# Substitutions in a helical minibinder against the UPF0235 protein DPC56_07235

The target was the UPF0235 protein DPC56_07235 from Methanobacteriales. Its site was a lysine-rich surface made up of a helix, neighbouring strands and adjoining loops.

Target sequence: MGIREDSDGVLVDIEVSVGSSKFEIGDYNPWRERLEVKVKSPPSKGKANKELIKEFSNIFEKEVKIIHGIKSPYKTLRIKKINKSDFIKKLKLEKVIKRGSA

Starting binder, 92 residues: MREVLENLLRLIEEAAEMFRERGPELREAYEEAEEIAREARRMLRRGELPREAVREIYIDFINLIVKDNEVINYFYGKYDDALEEFEERETQ

Backbone model:
Amino acid sequence: MGIREDSDGVLVDIEVSVGSSKFEIGDYNPWRERLEVKVKSPPSKGKANKELIKEFSNIFEKEVKIIHGIKSPYKTLRIKKINKSDFIKKLKLEKVIKRGSA
Amino acid sequence: MREVLENLLRLIEEAAEMFRERGPELREAYEEAEEIAREARRMLRRGELPREAVREIYIDFINLIVKDNEVINYFYGKYDDALEEFEERETQ
Repeated sequence: MGIREDSDGVLVDIEVSVGSSKFEIGDYNPWRERLEVKVKSPPSKGKANKELIKEFSNIFEKEVKIIHGIKSPYKTLRIKKINKSDFIKKLKLEKVIKRGSA
Repeated sequence: MREVLENLLRLIEEAAEMFRERGPELREAYEEAEEIAREARRMLRRGELPREAVREIYIDFINLIVKDNEVINYFYGKYDDALEEFEERETQ
């Protein structure tokens, strides 16, 4: 499952596209089990990571860390002090997650 | 695990020095680097080196260096192989 909860918060698996015209959190892909994310940063190793942390922290108003995939488009983020339900509601993923979580 | 954590500590201390030299706008990053270093030193002194605890130090370090563009470029340039090695351990 690409969105999961532990005692510290939410872990979300993402797939990152670089060089977009705007930052955008897209749809959750239940087949790949990843949230699609577009970042403005060029294909530079650390710049996409900085943008992801900044943008997710701003959206959720929580501490965000990258815990896997530092050098890969396939990354895992940890968002602290939030539960899975609130994460899903904030990003309006209720329909997609219900279909994929069964 | 001791050698891995000792290597991480050296990288953390180098990042702290870079943040300190950059001036007051990166004071919070410097203080975070010092806190991570202090924890790593404590772990080494006690000999408590569980893999997950060392991995949290790595995660904290990676998320520290992305706070400044010059620090990002320095570590991904100079220490690219070391960072790749740590990442590979995460995927096992």

The binder presented helices 3 and 4 to this site. Helix 3 lay along target K65, I66 and I67 and reached target K50, I70 and R78, while helix 4 ran from target K45, G46, N49 and K50 to target G69 and K71. Below, target residues are labelled as such, and all others belong to the binder.

All structures and binding changes were computational predictions, and none was checked by experiment. Each variant was made from the running best, initially the starting binder, and compared with it.

## 1. V66→L/N73→D

Grafting V66→L/N73→D onto the starting binder greatly improved its predicted grip. On helix 3, V66 had rested against target K50, whereas the longer leucine reached target G46 and N49. On helix 4, N73 had lacked a steady partner, and aspartate just grazed target K47. Better packing and complementary charge may both have contributed, and both substitutions were carried forward.

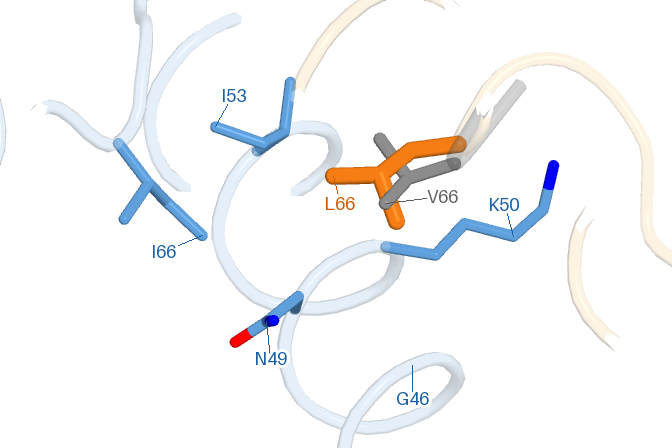
V66→L is shown near target G46, N49, K50 and I53, with the old side chain gray, the new one orange and target residues blue. Dashes in these pictures mark polar contacts in a single prediction; some don't hold up in repeat predictions, and the text doesn't count them.

## 2. I62→W/T91→H

I62→W/T91→H left the modelled hold far looser and was dropped. I62 on helix 3 had leaned on target I70, while T91, at the end of helix 4, had made no lasting contact. The variant could not be placed reliably on the target, so crowding by the bulky tryptophan was only a possible explanation.

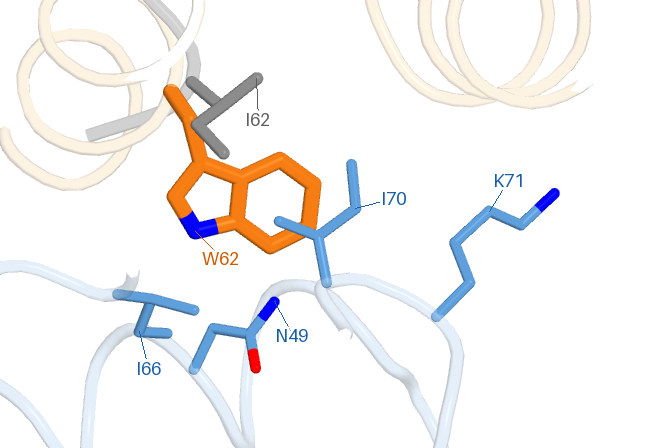
I62→W is shown near target I66 and I70, with the variant overlaid on the earlier pose.

## 3. I59→E/I72→S

I59→E/I72→S yielded a much weaker predicted binder and was discarded. I59 on helix 3 had covered target I67, and I72 on helix 4 had sat against target G46 and K50. No dependable bound arrangement emerged. Making both residues polar probably removed useful nonpolar packing, although their effects were not separated.

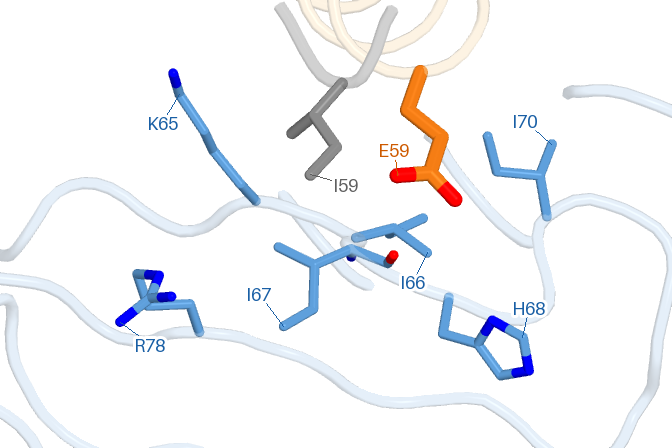
I59→E is shown with target K65, I67 and R78.

## 4. I72→K/Y76→F

Against the running best, I72→K/Y76→F was computed to bind far worse and was not kept. I72 had contacted target G46 and K50, while Y76, a turn further along helix 4, had lain against target K45 and G46 and hydrogen-bonded to target N49. The variant's position was uncertain, but a positive charge among target lysines and the missing tyrosine hydroxyl were both plausible costs.

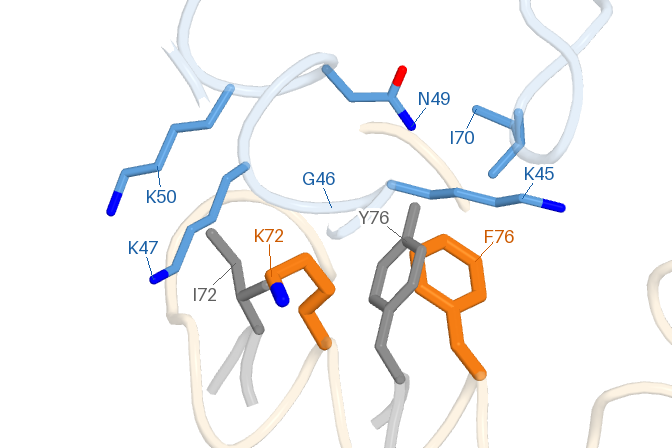
I72→K/Y76→F is shown with target K45, G46, N49 and K50.

## 5. Y58→M/I72→S

Introducing Y58→M/I72→S greatly loosened the predicted grip, and the pair was dropped. Y58 on helix 3 had brushed target I70, whereas methionine found no steady partner. S72 replaced packing against target G46 and K50 with a hydrogen bond to that lysine, perhaps a poor trade. Elsewhere, L66 gained contact with target I53, but E84 and E87 lost theirs with target K71 and G69, and E32 approached the like charge of target E63.

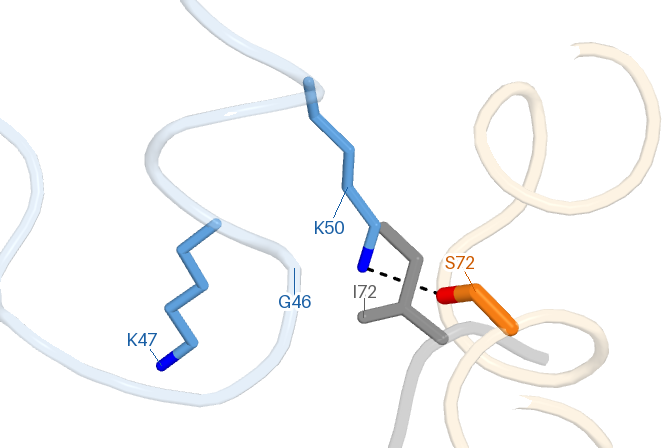
I72→S is shown with target G46, K47 and K50.

## 6. Y58→F

Y58→F alone left the computed hold much looser, so tyrosine stayed. The substitution removed only a hydroxyl from a residue at the edge of target I70, yet the variant had no well-defined binding position. That marginal contact did not explain so large a loss.

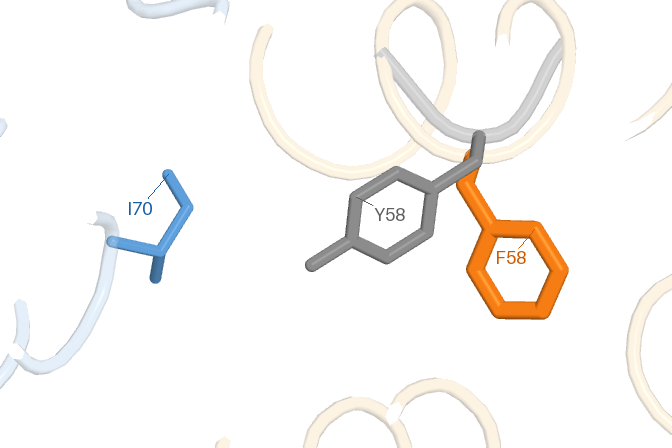
Y58→F is shown beside target I70.

## 7. L66→H/N69→D

L66→H/N69→D yielded a tighter predicted binder, which became the running best. Histidine kept the leucine's contacts with target G46 and N49 and added target K50 and I53. At the start of helix 4, N69 had only skimmed target K50, whereas aspartate formed a salt bridge with it. E84 stopped packing against target K71. The gain could have come from the charge pair, the broader packing or both.

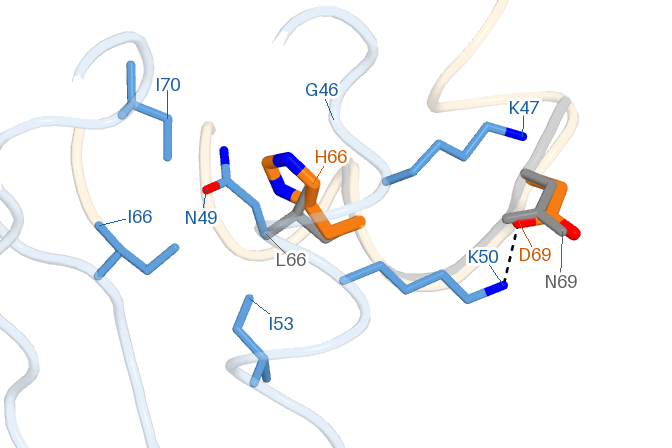
L66→H/N69→D is shown with target G46, N49, K50 and I53.

## 8. N63→G/F86→L

Compared with the running best, N63→G/F86→L was far worse in predicted binding and was discarded. N63 on helix 3 had fitted against target K65 and I66 and hydrogen-bonded to the latter's backbone, and glycine retained none of this. Position 86 on helix 4 had no stable target contact in either form. N63→G was therefore the likelier cause, especially as glycine also tends to destabilize helices.

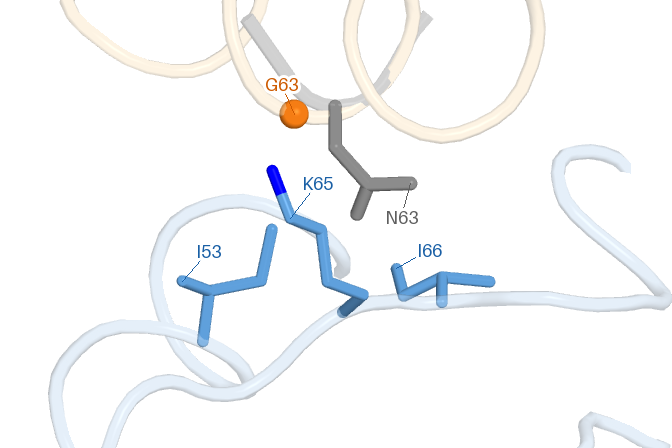
N63→G is shown with target I53, K65 and I66.

## 9. Y58→F

Grafting Y58→F onto the running best, now carrying H66 and D69, sharply loosened its modelled grip, and it was not kept. Y58 had still made only glancing contact with target I70, and the variant again could not be placed with confidence. The contacts offered no explanation.

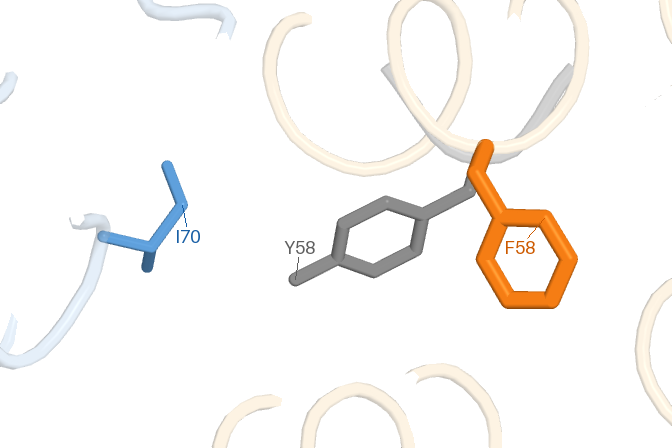
Y58→F is shown next to target I70.

## 10. D80→S

D80→S left the predicted hold looser and was dropped. D80 on helix 4 had formed a salt bridge with target K71. Serine hydrogen-bonded to the same lysine, partly through backbone, and E84 regained packing against it. These contacts apparently did not make up for the lost charge pair.

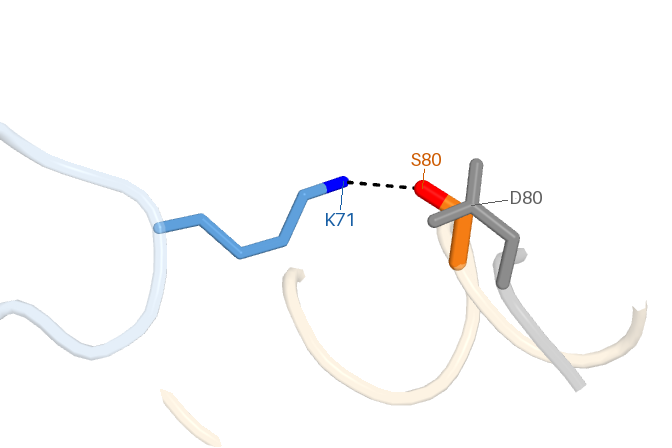
D80→S is shown with target K71.

## 11. E90→L

E90→L yielded a binder predicted to be tighter and was carried forward. Near the end of helix 4, E90 had lightly touched target H68, while leucine made no consistent target contact. The interface thus did not account for the gain. Leucine may have steadied the helix or eased repulsion in this acidic stretch of the binder.

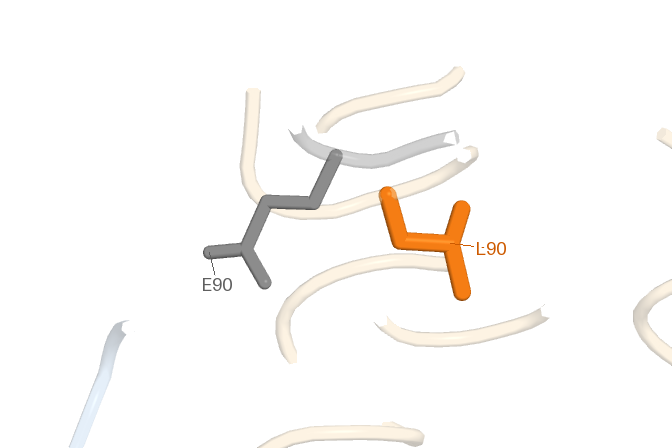
E90→L is shown with the old binder overlaid on the new pose and no target residue close enough to draw.

## 12. H66→Q

Relative to the running best, H66→Q was computed to bind far worse and was rejected. H66 had by now nestled among target G46, N49, K50, I53 and I70, with a hydrogen bond to target N49. Glutamine kept only the packing against target N49 and I53, and I59 lost contact with target K65. A flexible polar chain seemed to fill this space less well than the ring.

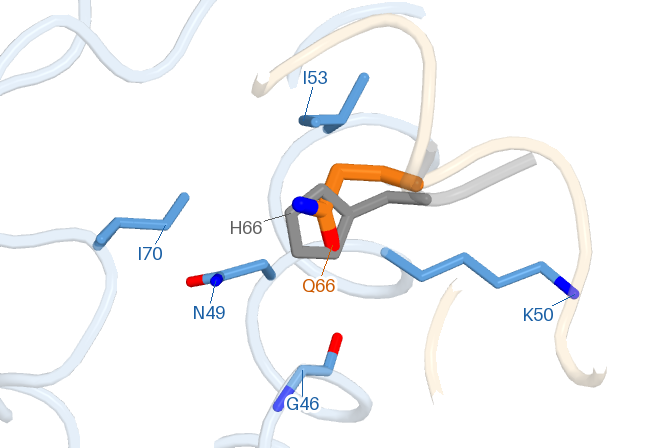
H66→Q is shown with target G46, N49, K50, I53 and I70.

## 13. D73→Y/Y76→F

Adding D73→Y/Y76→F greatly weakened the predicted grip, and neither substitution was kept. D73 had formed a salt bridge with target K47, whereas tyrosine rested on target K45. F76 stayed against target K45 and G46 and reached target K71, but lost the hydrogen bond to target N49. T91 also met target H68. The added packing appeared not to compensate for the lost polar interactions.

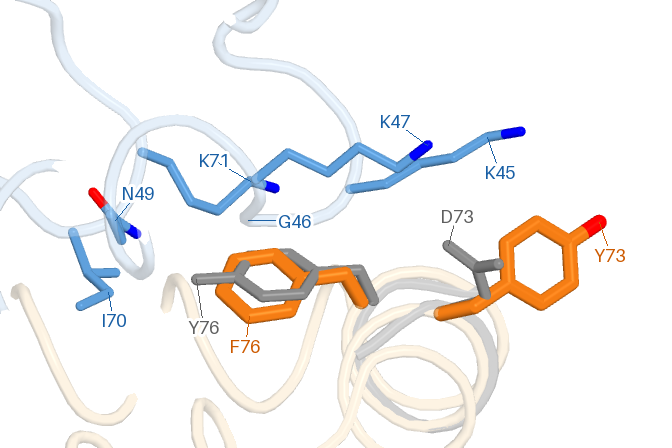
D73→Y/Y76→F is shown with target K45, G46, K47, N49 and K71.

## 14. Y76→R/E84→K

Y76→R/E84→K left the modelled hold far looser and was discarded. Y76 had engaged target K45, G46 and N49, and E84 on helix 4 had formed a salt bridge with target K71. No trustworthy complex was obtained. Both substitutions put positive charge where the binder had faced lysines, making repulsion a reasonable inference.

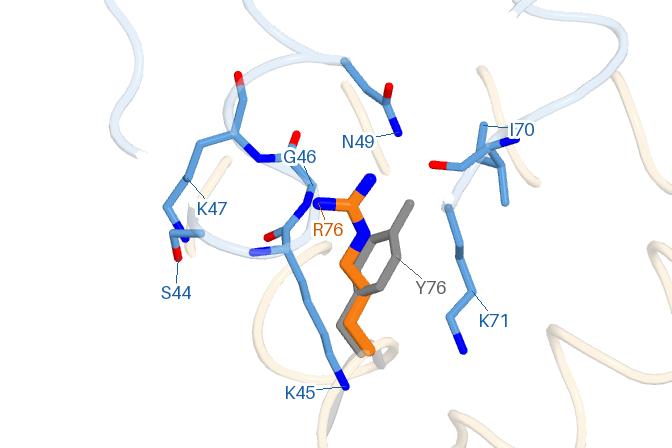
Y76→R is shown near target K45, G46, N49 and K71, with the variant overlaid on the earlier pose.

## 15. Y58→F/H66→L

Y58→F/H66→L yielded a tighter predicted binder and became the running best. F58 grazed target I70 just as tyrosine had. L66 kept the packing against target G46, N49 and K50, but gave up the histidine's hydrogen bond and its contacts with target I53 and I70. E87 and T91 settled against target H68, while D80 lost a backbone hydrogen bond to target K71.

These shifts did not clearly explain the gain. Y58→F alone had fared badly alongside both L66 (variant 6) and H66 (variant 9), so its effect seemed to depend on the wider sequence, which now combined L66 with D69 and L90.

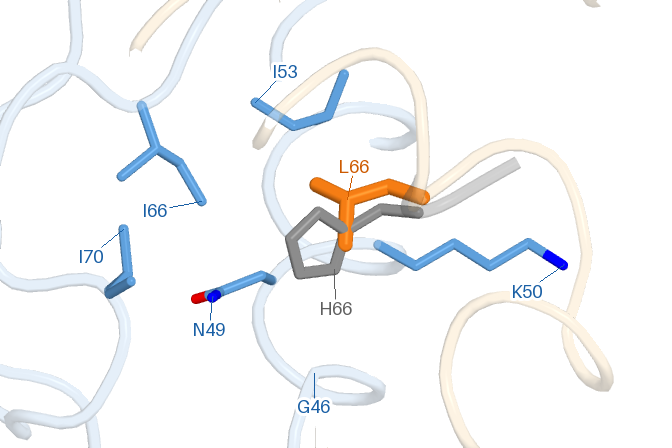
H66→L is shown with target G46, N49, K50, I53 and I70.

## 16. L66→Q/Y76→F

Against the running best, L66→Q/Y76→F was predicted to bind worse and was dropped. Glutamine touched target N49 and I53 but lost the leucine's contacts with target G46 and K50. F76 added target I70 and K71 to its packing partners but could not hydrogen-bond to target N49. Either loss may have mattered, in line with variants 12 and 13.

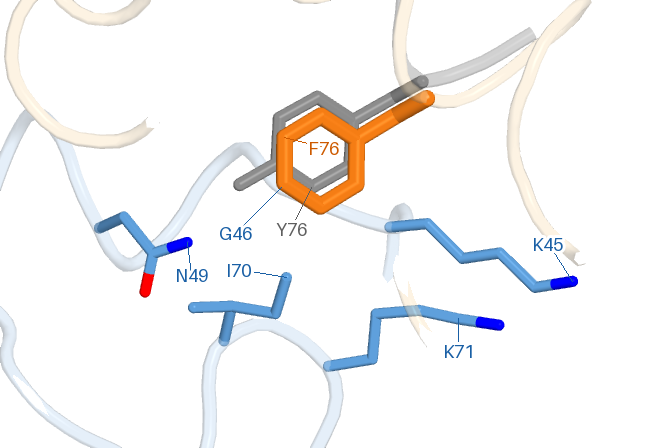
Y76→F is shown with target K45, G46, N49, I70 and K71.

## 17. I72→T/D80→E

Grafting I72→T/D80→E onto the running best loosened its computed grip, and the pair was not kept. Threonine met target G46 and K50 as isoleucine had. E80 retained the salt bridge to target K71, added another to target K45 and lay against both. The contacts did not explain the decline, though threonine's smaller nonpolar surface may have contributed.

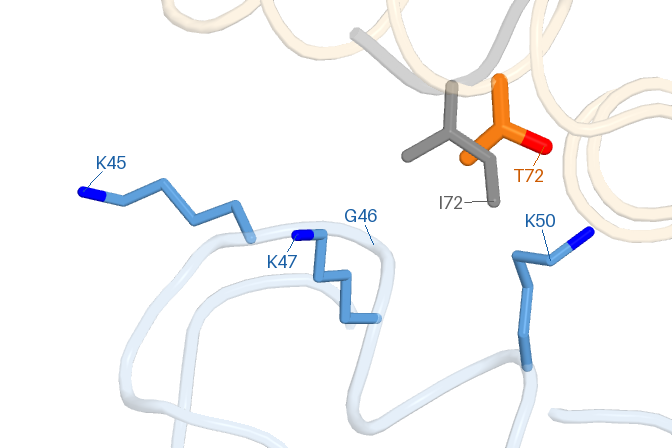
I72→T is shown with target K45, G46, K47 and K50.

## 18. I72→Q/D80→E

I72→Q/D80→E left the predicted hold much looser and was rejected. Glutamine stayed against target G46 and hydrogen-bonded to the backbone of target K45, but lost the packing against target K50. E80 kept the salt bridge to target K71 and also rested against it. Since variant 17 shared D80→E, the steeper decline suggested that glutamine suited position 72 less than the compact, branched threonine.

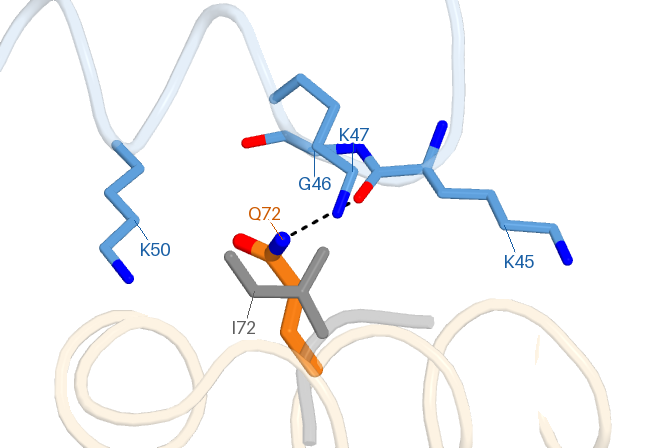
I72→Q is shown with target K45, G46, K47 and K50.

## 19. D60→Q/I72→S

D60→Q/I72→S yielded a far looser modelled binder and was discarded. On helix 3, the salt bridge from D60 to target K65 gave way to a faint contact, and E56 lost its bridge to target R78. Serine abandoned target G46 and K50 and only skimmed target K45. Lost charge pairing and lost packing could each have contributed.

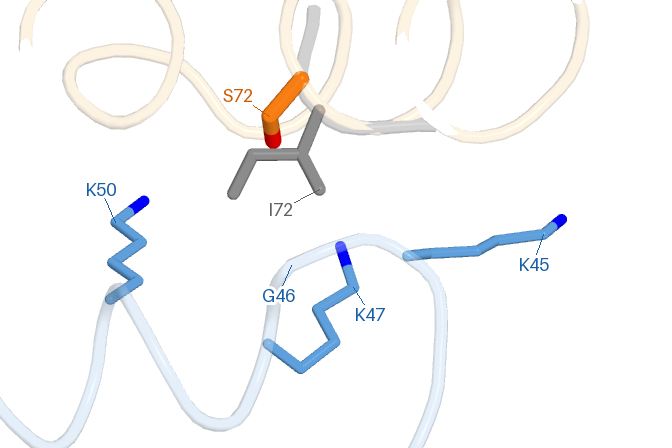
I72→S is shown with target K45, G46, K47 and K50.

## The best design and what the predictions favored

Variant 15 was the best overall and was predicted to bind far better than the starting binder, with a confidently modelled interface. It differed from the start by Y58→F/V66→L/N69→D/N73→D/E90→L.

Final sequence: MREVLENLLRLIEEAAEMFRERGPELREAYEEAEEIAREARRMLRRGELPREAVREIFIDFINLILKDDEVIDYFYGKYDDALEEFEERLTQ

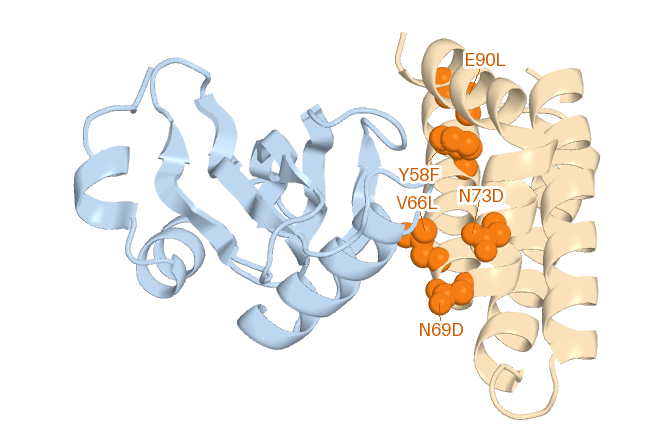
The whole final complex is shown with the target pale blue, the binder pale orange and side chains that differ from the start as orange spheres.

The predictions favored a nonpolar centre, with I59 and I62 on target I67 and I70, and L66 and I72 around target G46 and K50. Position 66 accepted leucine or histidine, whereas both glutamine variants fell behind. Every variant with a polar or charged residue at 72 also lost ground, although positions 59, 62 and 72 were only ever changed alongside another. The preferred designs also kept N63 hydrogen-bonded to the backbone of target I66 and Y76 to target N49, again on the evidence of paired substitutions.

Around this centre, the predictions favored acidic side chains facing the target's positive charges: E56 at target R78, D60 at target K65, D69 at target K50, D73 at target K47, and D80 and E84 at target K71. Of these, only D80 was tested alone. L90 helped without a steady target contact, and F58 was tolerated in only one background, so neither offered a general rule. The changes to avoid, as modelled, were positive charge facing the lysines, neutral replacements for the paired acids, polar or very bulky replacements for the central isoleucines, and removal of the hydrogen-bonding groups at 63 and 76.